A nanobody against myotubularin-related protein 9

The binder covers a face of myotubularin-related protein 9 made of several strands and their connecting loops, flanked by stretches from both ends of the target chain. This surface mixes aromatic and aliphatic side chains with charged ones. All structures and outcomes here are computed, so every effect on binding is a prediction rather than a measurement.

Target sequence: MEFAELIKTPRVDGVVLHRPFLPTVEGTLCLTGHHLILSSRQDNTEELWLLHSNIDSIEKRFVGSLGSIIVKCKDLRVIQLDIPGMDECLNIASSIEVKASAPDLHHDP

Starting nanobody sequence: QVQLQESGGGLVQAGGSLRLSCAASGSTVSGNVLTWYRQAPGKQREWVATMSRSGNTAYASSVEGRFTLSRDNAKNTVYLQMNSLKPEDTAVYYCNLIVDSYEYWGQGTQVTVSS

A model of the two together, with the target as the first chain:
């Protein structure tokens, strides 16, 4: 047996990031124990790194099998993640909710 | 099958250095997210450092400036250079790799820093 911890959905390809007044970015979303990281599908000079502890709340929305997560951050940023697949979206949202509510023992970038 | 093997741990005096290696097989380290964690007895697992898919790095504040990630794609290995080691760095160090929809862990390597 591998020592892989049970993390149901640590990565989803084909995620679309929406930010106010900026173009959308399509890429791969990865959840680590500490960060939510979106890496552009194209070569990019910019990655989104978001500390789980910086997330204030999320809201889930579904249209068919496409799920969207609206992320409201403690620094007042608001972003939207469109995630292909209802199960993937629900697993990601659950992971964010758990990690965002955990005690903030690691104040790192 | 993806497998990770940590190595390079050992006993070292405070102020010394060690270089940990995480060698991967069954997938590449390039283009995937690799994270080092550590766990001391009786404590929760602690994040140490992450290298993103694009190669950008981030470090826990307790190790920033002392620890450095690097990658050798030809050897399919990520290194954690640990300088100015303190007794508080004593732990089992684990590497973690996210490939496709799965998270993989190595078995860990012990680092012991004596005062």
């Amino acid at each position: 047996m591998e020592f892989a911890e049970l993390i149901k959905t640590p990565r989803v390809d084909g995620v679309v990031l929406h930010r106010p007044f900026l173009p959308t970015v399509e890429g791969t979303l990865c959840l680590t124990g500490h960060h939510l990281i979106l890496s552009s599908r194209q070569d990019n000079t910019e990655e989104l790194w978001l500390l789980h502890s910086n997330i204030d709340s999320i809201e889930k929305r579904f249209v068919g099998s496409l799920g969207s997560i609206i992320v409201k951050c403690k620094d007042l940023r608001v972003i939207q993640l469109d995630i292909p697949g209802m199960d993937e979206c629900l697993n990601i949202a659950s992971s964010i909710e758990v990690k965002a509510s955990a005690p903030d023992l690691h104040h790192d970038p | 099958q993806v497998q990770l093997q940590e190595s390079g741990g050992g006993l070292v005096q405070a102020g010394g250095s060690l270089r940990l290696s995480c060698a991967a097989s069954g997938s590449t380290v390039s283009g995937n997210v690799l994270t080092w964690y550590r766990q001391a007895p009786g404590k929760q697992r602690e994040w140490v450092a992450t290298m993103s898919r694009s190669g950008n790095t981030a470090y826990a504040s307790s190790v920033e400036g002392r620890f450095t990630l690097s990658r050798d794609n030809a050897k399919n290995t990520v290194y954690l250079q640990m300088n100015s080691l303190k007794p508080e760095d004593t732990a089992v160090y684990y590497c973690n790799l996210i490939v496709d929809s799965y998270e993989y862990w190595g078995q860990g390597t012990q680092v012991t820093v004596s005062s």

Numbering runs sequentially along each chain and follows no antibody scheme. In the starting model, the binder's CDR2 lies across target Thr28, Ser39, Glu47 and Trp49. CDR1 and CDR3 meet the region around target Pro10, Arg11 and Cys30, while the framework reaches the target's Gly33 to His35 turn and both terminal stretches. Each variant is made from the current lead, initially the starting design, and compared with it. All mutations are in the binder.

Variant 1. The mutation p.Val33Pro replaces a CDR1 valine that rests against target Cys30. Predicted affinity falls sharply, and the starting design remains the lead. The variant cannot be placed on the target with confidence. Proline removes a backbone NH and restricts the chain's angles, so it may distort the end of CDR1.

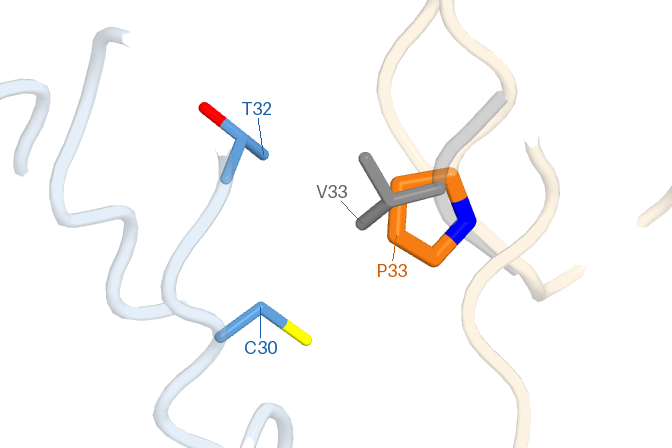
The mutation p.Val33Pro, overlaid on the lead's pose near target Cys30 and Thr32, with the old side chain gray, the new one orange and target residues blue. Only one of the repeated predictions is pictured each time, with dashes for its possible hydrogen bonds; a bond that most other predictions lack is treated as absent in the text.

Variant 2. Two CDR2 mutations, p.Thr50Tyr and p.Ser54His, arrive together. In the lead, Thr50 sits against target Trp49, and Ser54 hydrogen-bonds to target Glu47. The pair is computed to be highly unfavorable and is dropped. No reliable complex emerges. A tyrosine ring may be too large for the space beside the tryptophan, but its effect cannot be separated from that of the histidine.

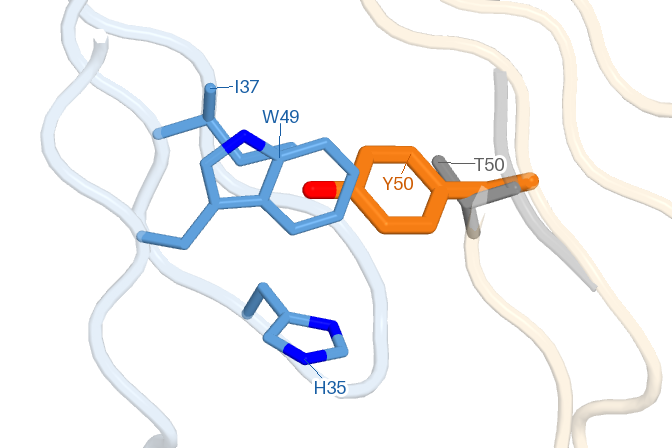
The mutation p.Thr50Tyr, overlaid on the lead's pose beside target His35, Ile37 and Trp49.

Variant 3. This variant combines p.Ser52Asp and p.Arg53Pro in CDR2. Ser52 hydrogen-bonds to target Glu47 and touches Trp49, while Arg53 lies on target Thr28 and Ser39, near the similarly charged Arg11. Predicted binding is much weaker, so the lead stands. The binding mode is uncertain. Aspartate would bring a negative charge up to the target glutamate, and proline could bend the loop; either might be enough.

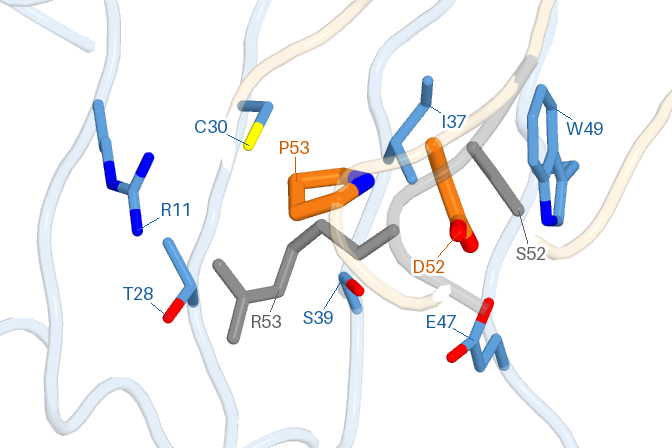
The mutations p.Ser52Asp and p.Arg53Pro, with target residues including Arg11, Thr28, Glu47 and Trp49.

Variant 4. The mutations are p.Asn56Thr and p.Ala58Ile, again in CDR2. Asn56 donates a hydrogen bond to target Glu47, and Ala58 contacts target Trp49. Predicted affinity is far lower, and neither is kept. The model yields no dependable pose. Threonine may be too short to reach the glutamate, or isoleucine, which branches next to the backbone, may crowd the tryptophan.

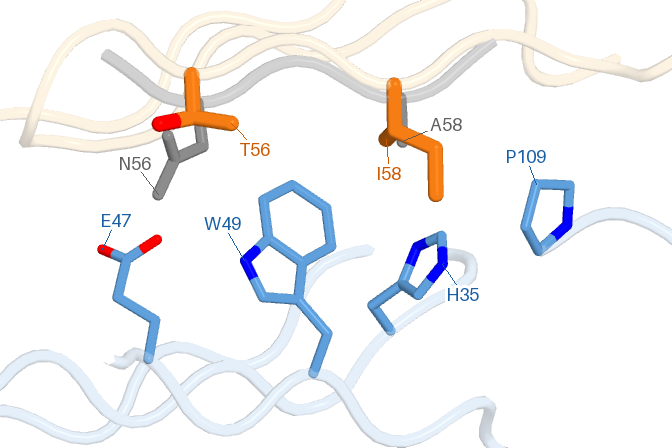
The mutations p.Asn56Thr and p.Ala58Ile, overlaid on the lead's pose near target His35, Glu47, Trp49 and Pro109.

Variant 5. Here p.Arg53Tyr is paired with p.Tyr104Asn. Arg53 of CDR2 covers target Thr28 and Ser39 close to Arg11, whereas Tyr104 of CDR3 has no consistent contact with the target. The combination is predicted to be deleterious and is set aside. Tyr53 covers the same threonine and serine, and Asn104 also stays clear of the target. Removing a like-charge pairing might seem helpful, so the contacts do not explain the loss, which could come from either mutation.

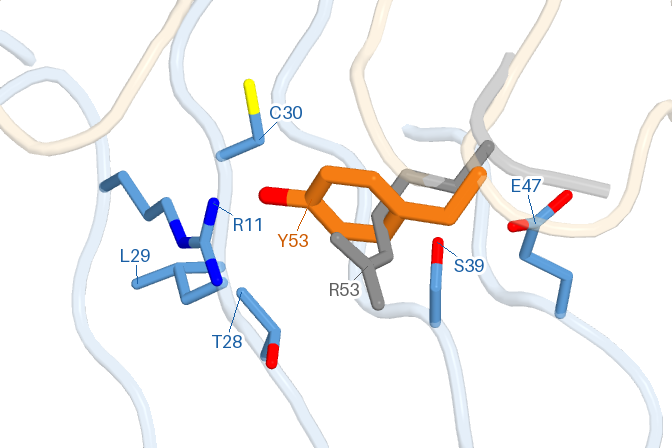
The mutation p.Arg53Tyr, with target residues including Arg11, Thr28, Cys30 and Ser39.

Variant 6. The single mutation p.Ser52Leu replaces the CDR2 serine that bonds to target Glu47 and lies against Trp49. Predicted affinity falls steeply, leaving the lead unchanged. No trustworthy arrangement of the two chains is found. Leucine cannot donate a side-chain hydrogen bond, and its bulk probably fits poorly between the glutamate and the tryptophan.

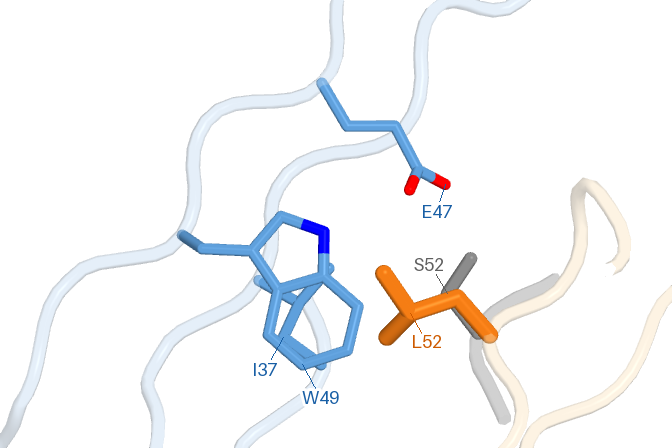
The mutation p.Ser52Leu, overlaid on the lead's pose among target Ile37, Glu47 and Trp49.

Variant 7. With p.Asn56Tyr, an aromatic ring replaces the CDR2 amide that hydrogen-bonds to target Glu47. The change is predicted to be strongly deleterious and is not retained. The complex is no longer modeled with confidence. Tyrosine can donate a hydrogen bond, but from much farther out, which suggests that reach and geometry matter here as well as polarity.

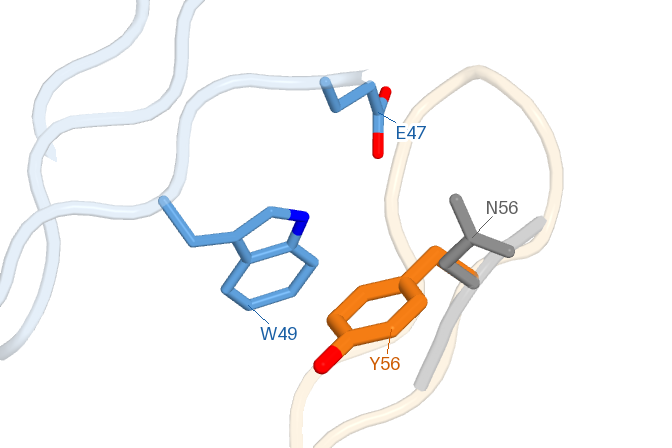
The mutation p.Asn56Tyr, overlaid on the lead's pose next to target Glu47 and Trp49.

Variant 8. The mutations p.Arg53Ser and p.Ala58Pro alter the CDR2 arginine lying over target Thr28 and Ser39 and the alanine touching target Trp49. Predicted binding is far weaker, and the starting design is still the lead. The variant's placement is unresolved. Serine would cover less surface than arginine, and proline could disrupt the strand leaving CDR2, but their shares are unknown.

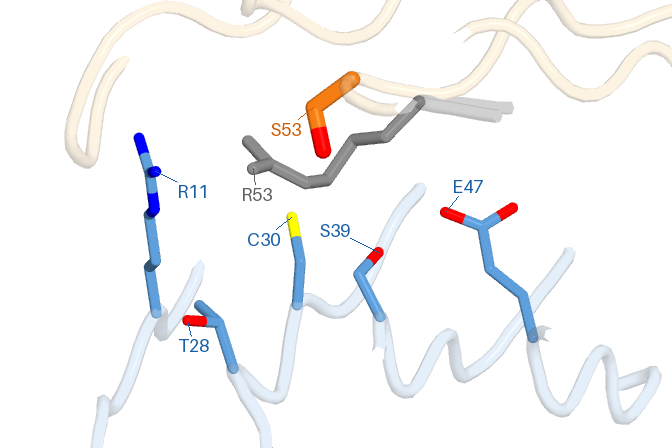
The mutation p.Arg53Ser, with target Arg11, Thr28, Cys30, Ser39 and Glu47.

Variant 9. This variant joins p.Val33Thr in CDR1 with p.Ser54Arg in CDR2. Val33 leans on target Cys30, and Ser54 is a hydrogen-bond partner of target Glu47. Predicted affinity rises, and the variant becomes the current lead with both mutations. Thr33 only grazes target Cys30, Thr32 and Ile37, while binder Arg53 gains contact with Cys30. Arg54 extends along target Ser39, Asp43 and Glu47 and hydrogen-bonds to the backbone of Asp43 and Thr45. A long cationic side chain suits this acidic loop and is the likelier source of the gain, although neither mutation is tested alone.

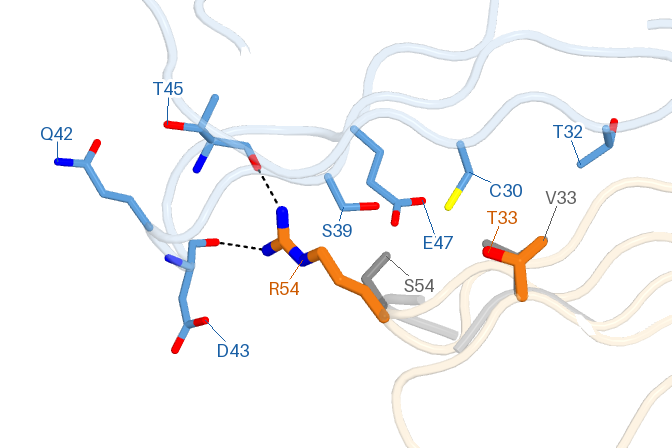
The mutations p.Val33Thr and p.Ser54Arg, with target residues including Cys30, Ser39, Asp43, Thr45 and Glu47.

Variant 10. In CDR3, p.Asp100Glu lengthens an acidic residue that makes only slight contact with target Arg11. It is predicted to be neutral, and the lead keeps its aspartate. Glu100 remains just as marginal, so extra reach apparently adds little. Elsewhere, binder Arg54 loses its contact with target Ser39 and its bond to the Asp43 backbone, with no evident cost.

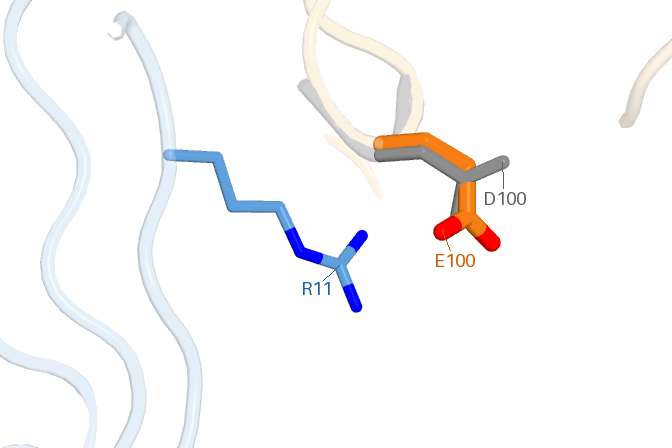
The mutation p.Asp100Glu, with target Arg11.

Variant 11. The mutation p.Ala58Lys replaces the small CDR2 residue that touches target Trp49. Predicted affinity is higher, and Lys58 joins the current lead. The lysine lies against the same tryptophan and gains no new partner. Its flexible, unbranched chain may cover more of the ring, and its charge may suit the acidic surroundings. That would be consistent with isoleucine and proline fitting less well, though each of those came with another mutation.

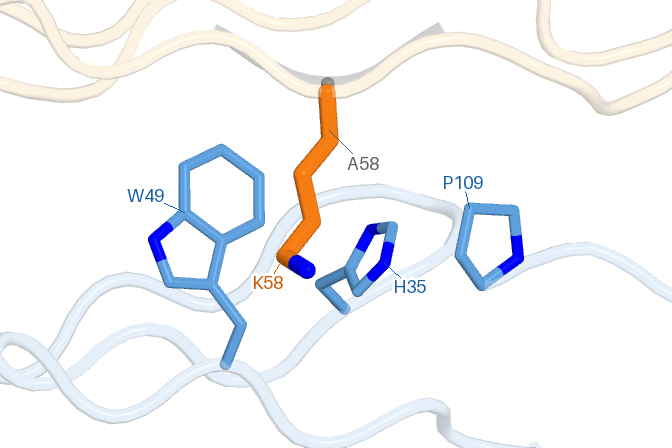
The mutation p.Ala58Lys, with target His35, Trp49 and Pro109.

Variant 12. In p.Tyr102Ser, a small polar residue replaces a CDR3 tyrosine that just brushes target Pro10. The change is computed to be favorable and is carried forward. Ser102 has similarly little contact with the proline. Elsewhere, binder Asn32 recovers the hydrogen bond to target Arg11 seen in the starting model, and binder Ser61 gains one to the backbone of target His107, while a salt bridge between binder Asp100 and Arg11 is lost. The benefit may be indirect, with the smaller side chain letting the binder settle differently.

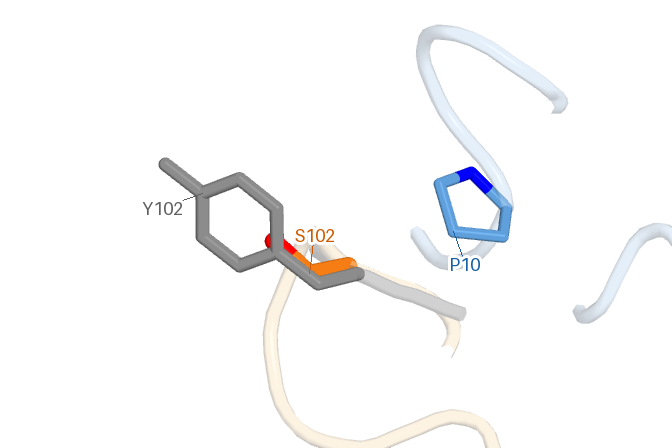
The mutation p.Tyr102Ser, with target Pro10.

Variant 13. The mutation p.Thr50Lys puts a long, charged side chain in place of the CDR2 threonine that abuts target Trp49. Predicted affinity is much lower, and Thr50 stays. No convincing pose is obtained. Together with the earlier tyrosine variant, this suggests a confined site with little room for a larger residue, and burying a charge could add to the penalty.

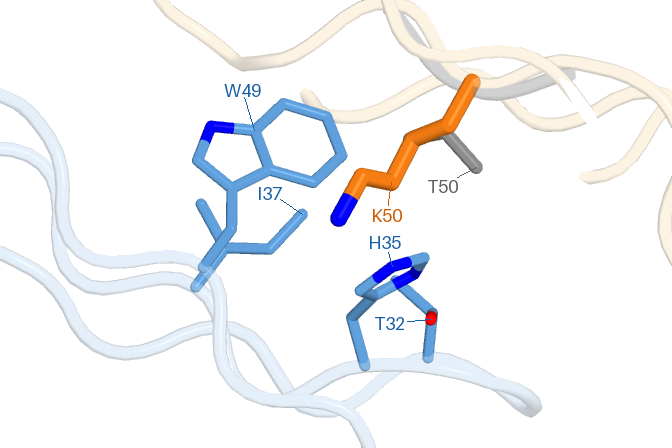
The mutation p.Thr50Lys, overlaid on the lead's pose near target Thr32, His35, Ile37 and Trp49.

Variant 14. With p.Tyr59Phe, the hydroxyl is removed from a CDR2 residue that only skims target Pro109. Predicted binding is essentially unchanged, so the lead is kept. Phe59 is equally peripheral, suggesting that the hydroxyl contributes little. The bond from binder Asn32 to target Arg11 disappears without a clear penalty.

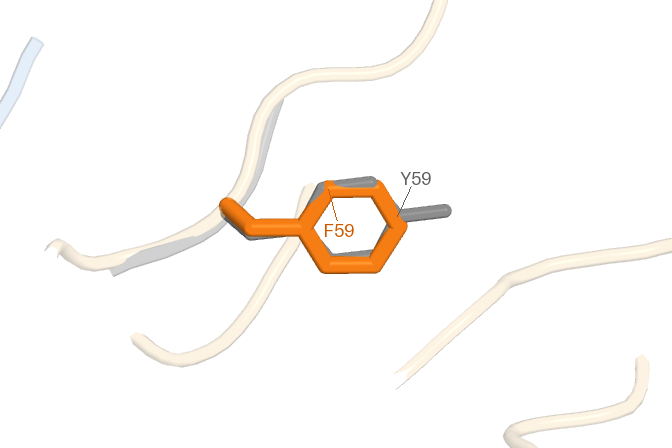
The mutation p.Tyr59Phe, with no target residue close enough to be drawn.

Variant 15. The mutation p.Asp100Gln removes the charge from the CDR3 residue at the fringe of target Arg11. Predicted affinity holds steady, and the mutation is not adopted. Gln100 also hardly reaches the arginine, and binder Ile98 loses contact with target Thr32. With aspartate, glutamate and glutamine faring alike, a negative charge here appears dispensable.

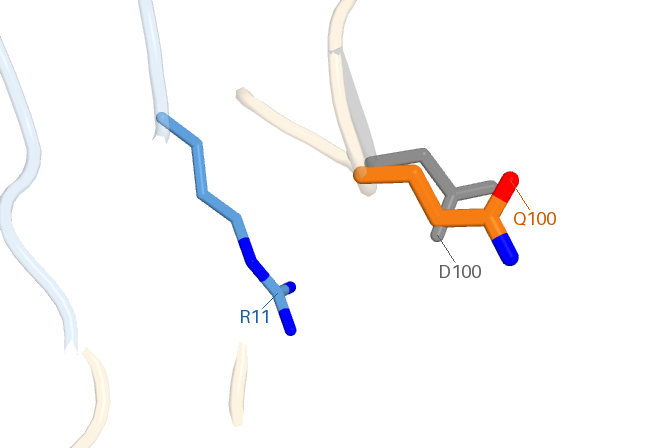
The mutation p.Asp100Gln, with target Arg11.

Variant 16. In CDR1, p.Asn32Ser shortens the residue that hydrogen-bonds to target Arg11. The effect is predicted to be neutral, and the lead retains Asn32. Ser32 makes no lasting contact with the target. Binder Arg54 also loses its packing against target Asp43, and binder Ser61 its bonds to target His107 and Asp108. These interactions may contribute little, perhaps because water readily replaces them.

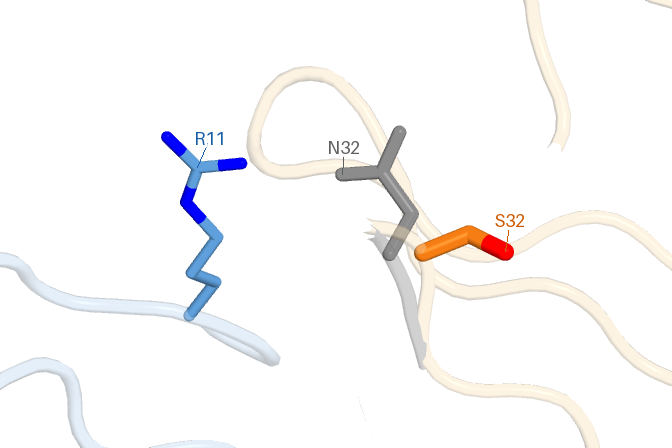
The mutation p.Asn32Ser, with target Arg11.

Variant 17. The mutation p.Ser52Gly strips the side chain from the CDR2 serine that bonds to target Glu47 and touches Trp49. Predicted binding is weaker, and the lead is unchanged. Gly52 scarcely meets either residue, while binder Arg54 loses contact with target Ser39 and binder Ile98 with target Thr32. Glycine costs less than leucine does, which suggests that losing the hydroxyl hurts and that adding bulk hurts further.

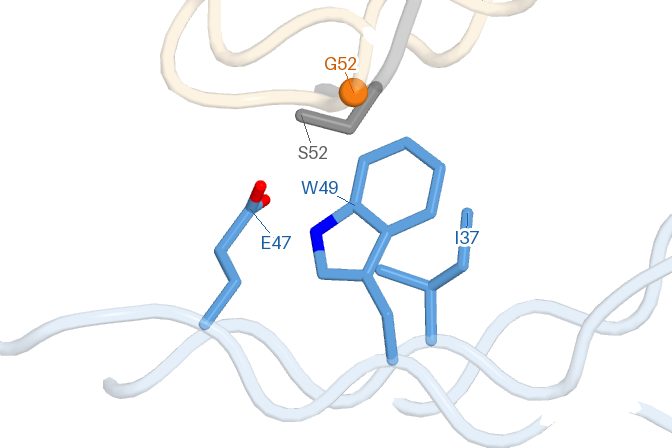
The mutation p.Ser52Gly, with target Ile37, Glu47 and Trp49.

The best design overall is variant 12, which carries p.Val33Thr, p.Ser54Arg, p.Ala58Lys and p.Tyr102Ser. Its predicted affinity is far higher than that of the starting design, and its interface is modeled with confidence.

Final nanobody sequence: QVQLQESGGGLVQAGGSLRLSCAASGSTVSGNTLTWYRQAPGKQREWVATMSRRGNTKYASSVEGRFTLSRDNAKNTVYLQMNSLKPEDTAVYYCNLIVDSSEYWGQGTQVTVSS

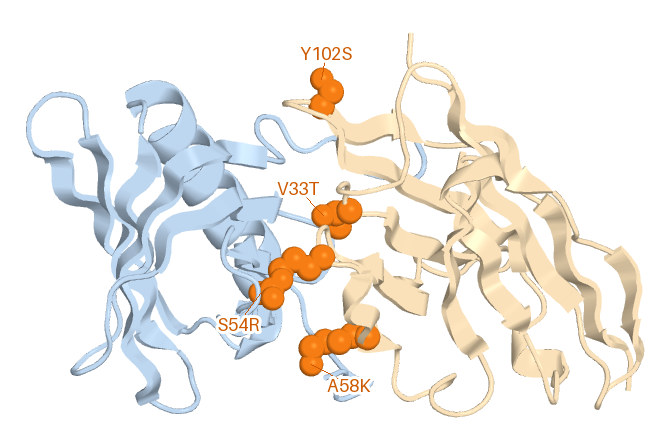
The whole final complex, with the target pale blue, the binder pale orange and the side chains that differ from the start shown as orange spheres.

The predictions favor a binder whose CDR2 fits closely around target Glu47 and Trp49. They point to a compact threonine at binder position 50, a small hydroxyl at 52 and an asparagine at 56. Longer, positive side chains suit the neighboring sites: lysine at 58 along the tryptophan, and probably arginine at 54 against the acidic loop. Arg53 is worth keeping despite its proximity to target Arg11, although it is never changed alone.

In the model, binder Tyr37, Trp47, Ile98, Glu103 and Trp105 provide further contacts, but their preferences are untested. At the margins, the predictions favor serine over tyrosine at binder position 102, accept threonine at 33 alongside Arg54, and are indifferent to the substitutions tried at 32, 59 and 100. They argue against proline at 33, larger side chains at 50, 52 or 56, and glycine at 52. On the weaker evidence of paired mutations, they also discourage an acid at 52 and proline within CDR2.